# Mutations in a nanobody against a Lactococcus iron-sulfur cluster biosynthesis family protein

The target was an iron-sulfur cluster biosynthesis family protein from an unclassified Lactococcus.

Target sequence, possibly a single domain: MRRKNMSITFDEKVSKKIMEMKSDIPTEIVLDIDHTLYDGKELIRQDCCGVTRYRIVLTNKNAIPPVFDTKIESNIGDVFFQKWALMYLDPQIKIRQNGTLIEIAGNGELIAPNIELVDFRK

Starting nanobody, numbered sequentially along the chain: QVQLVESGGGLVQAGGSLRLSCAASGRTDSIKVIGWFRQAPGKERDIVAAINLRNGSIYYADSVKGRFTISRDNAKNTVYLQMNSLKPEDTAVYYCNAEYRSIIGGFYMGSWGQGTQVTVSS

All structures were computed, and effects on binding were estimated from those models rather than measured.

## Ala50Trp

The first candidate carried Ala50Trp in CDR2 and ranked far worse than the starting design, which served as the reference. Ala50 had rested against target Met87, whereas the tryptophan variant could not be placed on the target with confidence. A large indole ring probably did not fit the space that a methyl group had occupied.

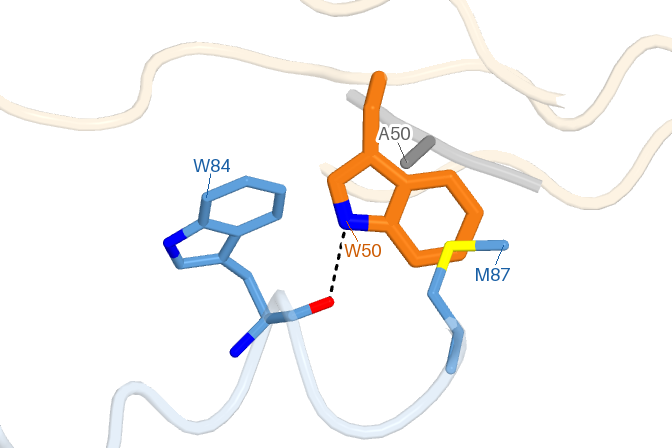
Ala50Trp, with the old side chain in gray, the new one in orange, and target Trp84 and Met87 in blue. These views use one predicted model apiece and draw its polar contacts as dashes; only those that persist from model to model count as bonds in the text.

## Ile51Val

Predicted binding was essentially unchanged by Ile51Val, at the next CDR2 position. Both side chains only grazed target Met87, so the methyl group that was removed apparently contributed little. The reference kept Ile51.

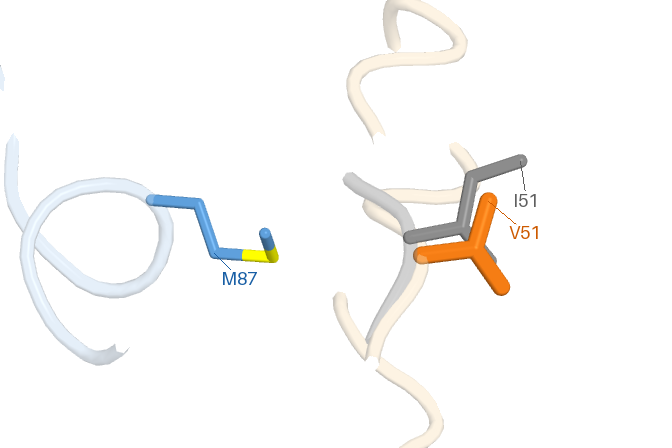
Ile51Val beside target Met87.

## Ser57Glu

With Ser57Glu in CDR2, the candidate scored above the reference. Serine had made only marginal contact with target Met87. The longer glutamate lay against that methionine and formed a salt bridge with Arg3 in a target loop. It seemed to suit both neighbors, offering methylene groups to the nonpolar one and a carboxylate to the charged one. This candidate became the reference.

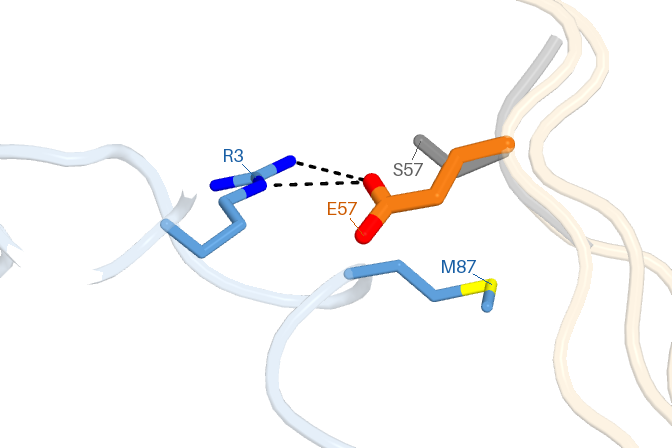
Ser57Glu with target Arg3 and Met87.

## Tyr59Arg

Tyr59Arg, also in CDR2, sharply reduced predicted binding. The tyrosine had lain against Lys83 and Trp84 in a helical part of the target, and with arginine no reliable binding mode emerged. Losing the ring and bringing a positive charge near the lysine could both have contributed.

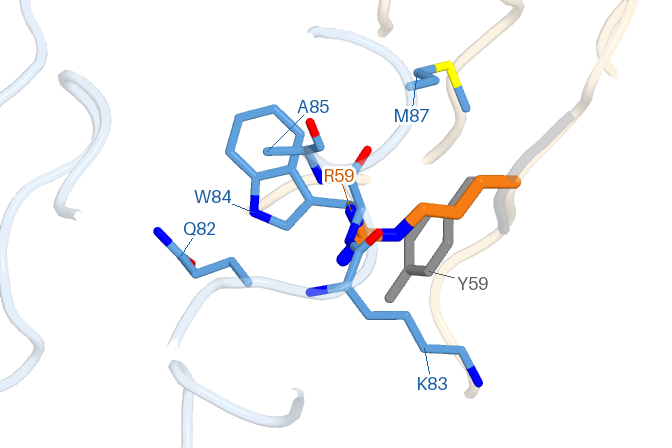
Tyr59Arg laid onto the earlier design's pose, with target Gln82, Lys83, Trp84, Ala85 and Met87.

## Ala50Glu

The Ala50Glu candidate scored far below the reference. It replaced the small CDR2 side chain against target Met87, and the modelled complex became uncertain. Burying a carboxylate beside methionine would be costly. Taken with the tryptophan result, this suggested a tight, nonpolar space at position 50.

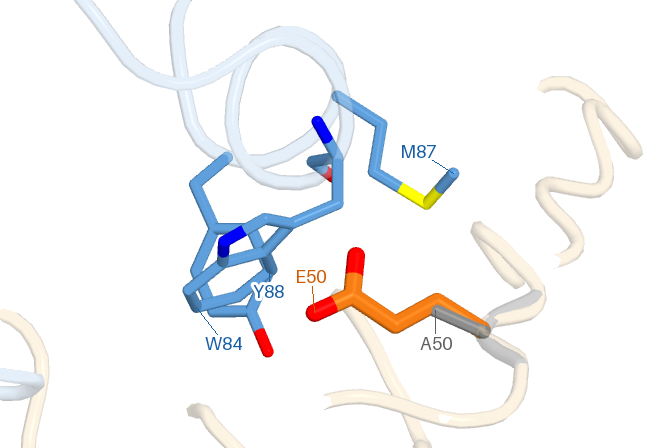
Ala50Glu laid onto the earlier design's pose, with target Trp84, Met87 and Tyr88.

## Glu99Pro

In CDR3, Glu99Pro ranked worse than the reference. Proline kept the glutamate's contact with target Tyr88, added a backbone hydrogen bond to it, and also met target Trp84. The pose changed, however. Binder Arg101 settled against target Ile111, while binder Phe107 left target Leu110 and Pro113 for a contact with Ile33 and a backbone hydrogen bond with Thr52. Binder Glu57 also lost its salt bridge to target Arg3. Proline's restricted backbone may have reshaped the loop at a cost that the new contacts did not repay.

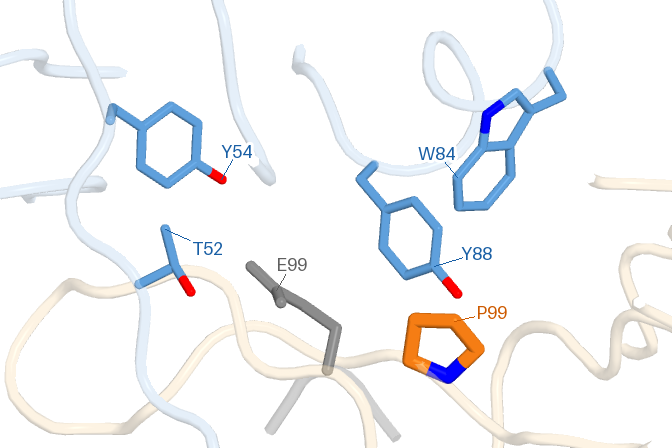
Glu99Pro among target Thr52, Tyr54, Trp84 and Tyr88.

## Tyr59Ile

Predicted binding was greatly reduced by Tyr59Ile. Where the tyrosine design had engaged target Lys83 and Trp84, this candidate had no dependable placement. Hydrophobic character alone appeared insufficient, perhaps because a short, beta-branched side chain could not reproduce the ring's flat face.

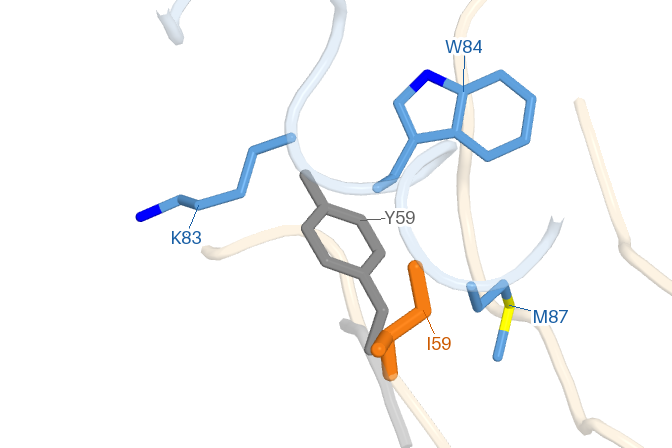
Tyr59Ile with target Lys83, Trp84 and Met87.

## Arg101Ser

Arg101Ser in CDR3 scored below the reference. Arginine had run alongside target Glu109 and formed a salt bridge with it, but serine hardly reached that strand residue. The nanobody moved, and its Lys32 paired with Glu109 instead. Meanwhile binder Glu57 parted from target Arg3, and binder Phe107 from target Leu110 and Pro113. The long, positive side chain therefore seemed to help hold the wider interface in position.

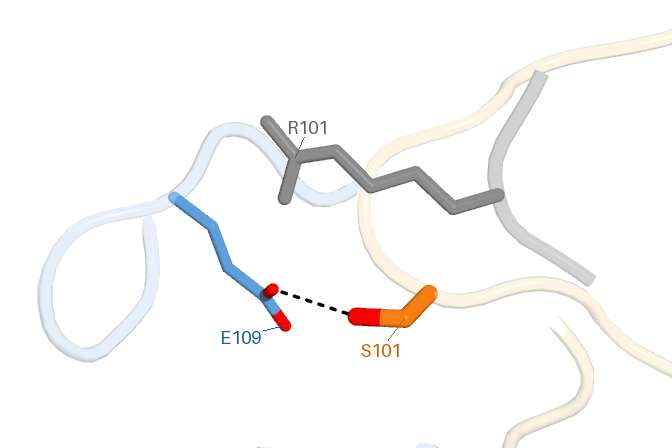
Arg101Ser near target Glu109, with the old binder laid onto the new pose.

## Tyr59Leu

The candidate with Tyr59Leu ranked worse than the reference. Leucine stayed against target Lys83 but exchanged Trp84 for Met87. Hydrogen bonds appeared from binder Asn97, Glu99 and Trp112 to target Tyr88, Tyr54 and Asp34, respectively. In CDR2, though, Asn52 lost both its packing against target Met87 and its hydrogen bond to that residue's backbone, and Glu57 lost its salt bridge to target Arg3. These losses apparently outweighed the gains elsewhere.

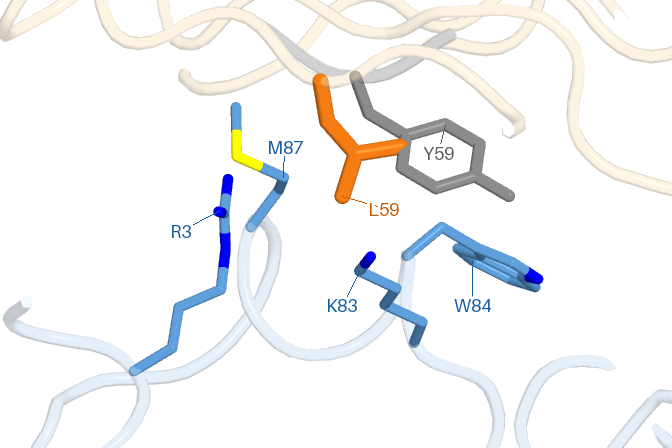
Tyr59Leu with target Arg3, Lys83, Trp84 and Met87.

## Tyr59Asn

Tyr59Asn put the candidate far below the reference. No trustworthy pose was obtained, so new contacts could not be assigned. A small polar amide was presumably a poor substitute for the ring against target Lys83 and Trp84. Charged, aliphatic and polar replacements had all reduced predicted binding, which pointed to a need for tyrosine's size and shape.

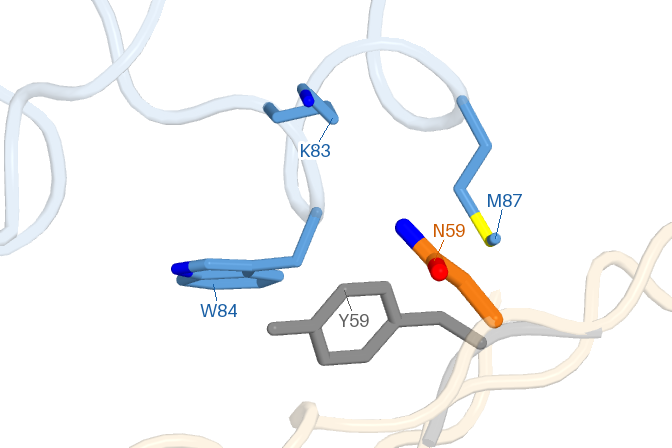
Tyr59Asn beside target Lys83, Trp84 and Met87.

## Glu99Tyr

Predicted binding was improved by Glu99Tyr in CDR3. Tyrosine preserved the contact with target Tyr88, extended to target Thr52, and hydrogen-bonded to target Tyr54. A ring tipped with a hydroxyl probably matched this partly aromatic, partly polar patch better than a carboxylate did. The candidate, now carrying Glu57 and Tyr99, became the reference.

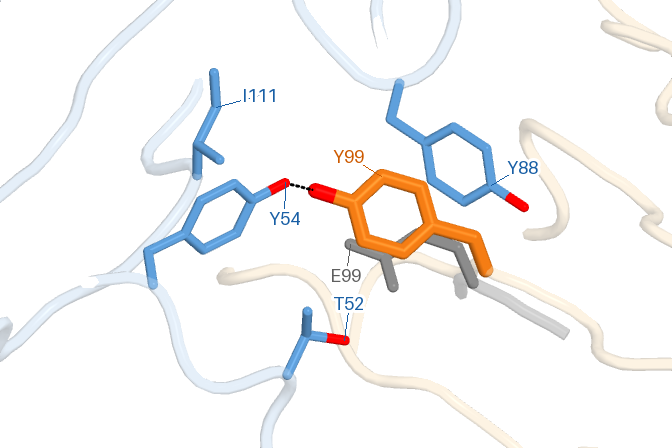
Glu99Tyr among target Thr52, Tyr54, Tyr88 and Ile111.

## Ile104Glu

Further along CDR3, Ile104Glu ranked about level with the reference. Neither residue made a consistent contact with the target, which likely explained why a switch from hydrophobic to charged mattered so little. The mutation was not kept.

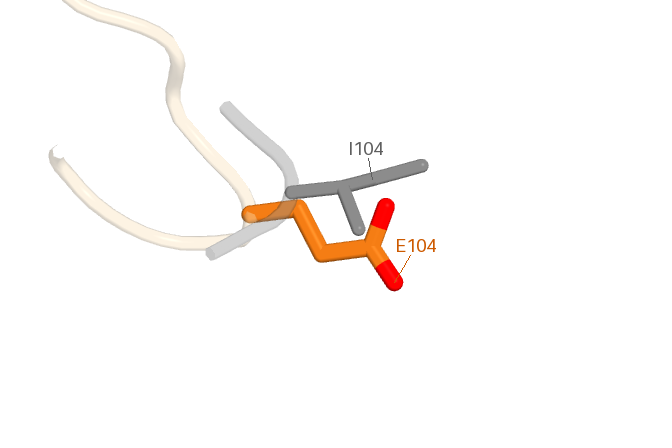
Ile104Glu, with no target residue close enough to be drawn.

## Gly105Ala

Gly105Ala in CDR3 left predicted binding about the same. Glycine had brushed target Leu110, and alanine had no persistent partner. Binder Arg101 gained a hydrogen bond to the backbone of Leu110, but this brought no evident benefit, and the reference kept Gly105.

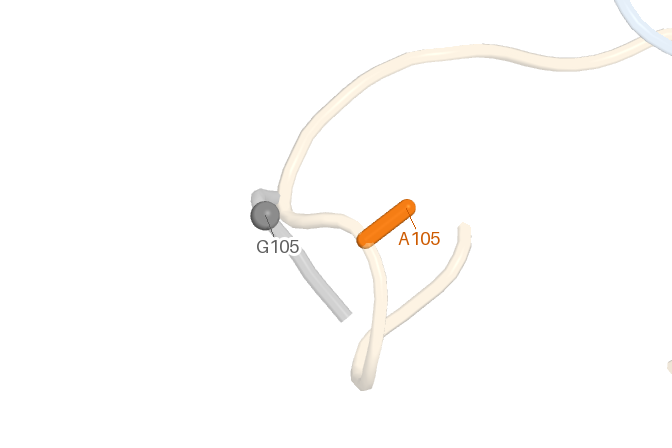
Gly105Ala, with no target residue near enough to show.

## Tyr99Ser

With Tyr99Ser, the candidate ranked far worse than the reference. Serine still met target Tyr88 but gave up the contact with Thr52 and the hydrogen bond to Tyr54. The nanobody also repositioned. Its Phe107 moved from target Leu110 and Pro113 to Glu109 and formed a backbone hydrogen bond with Ile111. Its Tyr108 gained a contact with target Val51 and lost the hydrogen bond to Glu109. Every residue tried at position 99 touched Tyr88, so tyrosine's advantage probably lay in also reaching Thr52 and Tyr54.

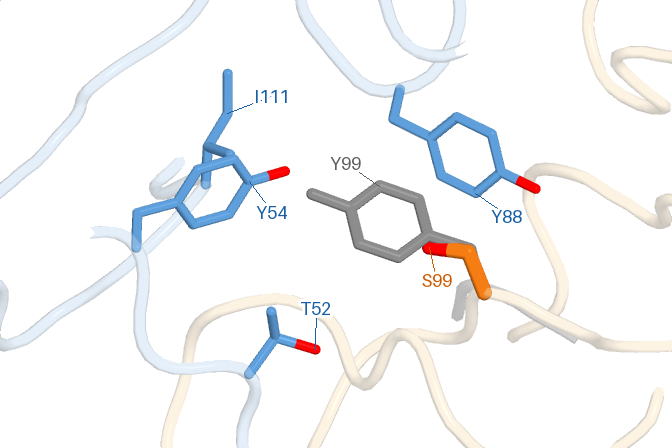
Tyr99Ser with target Thr52, Tyr54, Tyr88 and Ile111.

## Gly105Gln

The Gly105Gln candidate scored on a par with the reference. Glycine's glancing contact with target Leu110 disappeared, and glutamine found no lasting replacement. The pose moved, which these contacts did not explain. The mutation was not carried forward.

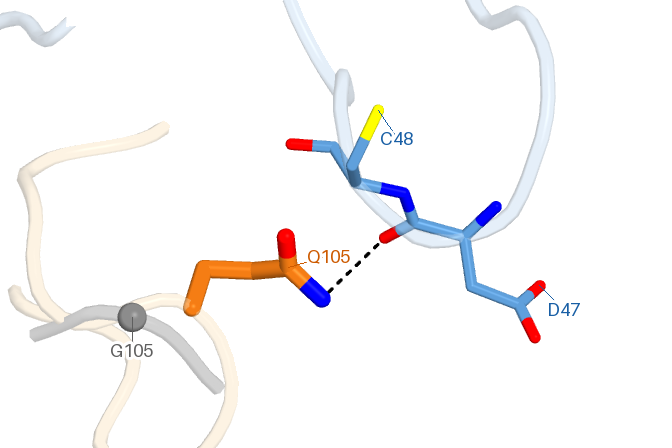
Gly105Gln with target Asp47 and Cys48, the old binder laid onto the new pose.

## The final design: Ser57Glu and Glu99Tyr

The best design combined Ser57Glu and Glu99Tyr. It ranked far better than the starting nanobody, and its interface was predicted with moderate confidence.

Final sequence: QVQLVESGGGLVQAGGSLRLSCAASGRTDSIKVIGWFRQAPGKERDIVAAINLRNGEIYYADSVKGRFTISRDNAKNTVYLQMNSLKPEDTAVYYCNAYYRSIIGGFYMGSWGQGTQVTVSS

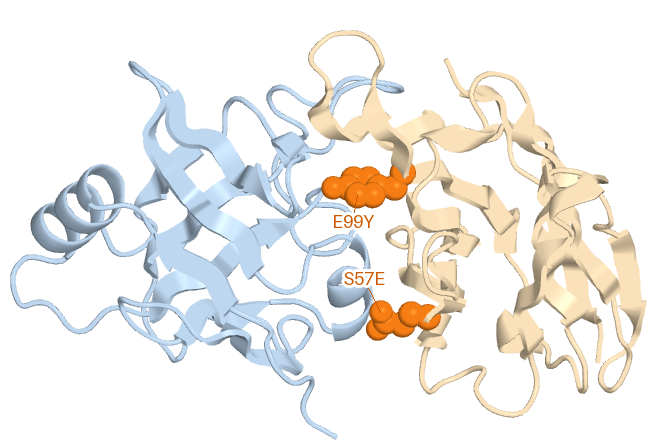
The whole final complex, with the target in pale blue, the binder in pale orange, and the Ser57Glu and Glu99Tyr side chains as orange spheres.

## What the predictions favored

Around the target's helical Lys83, Trp84, Met87 and Tyr88, the predictions favored a small alanine at binder position 50 and tyrosines at 59 and 99, the latter also reaching target Thr52 and Tyr54. They also favored long side chains of complementary charge, with binder Glu57 facing target Arg3 and binder Arg101 facing target Glu109.

Other positions were never mutated, so their value was inferred from contacts alone. Binder Val33, Phe37 and Ile47 supplied nonpolar surface to the helical patch, and Asn52 hydrogen-bonded to its backbone. Binder Lys32 and Arg54 paired with target Asp90 and Glu109. In CDR3, Phe107 and Tyr108 engaged the target stretch from Glu109 to Pro113, and Met109 lay against target Gly50.

The mutations tried at binder positions 51, 104 and 105 made little difference. The predictions argued against bulk or negative charge at 50, giving up the ring at 59, proline or serine at 99, and trimming Arg101 to a short neutral side chain.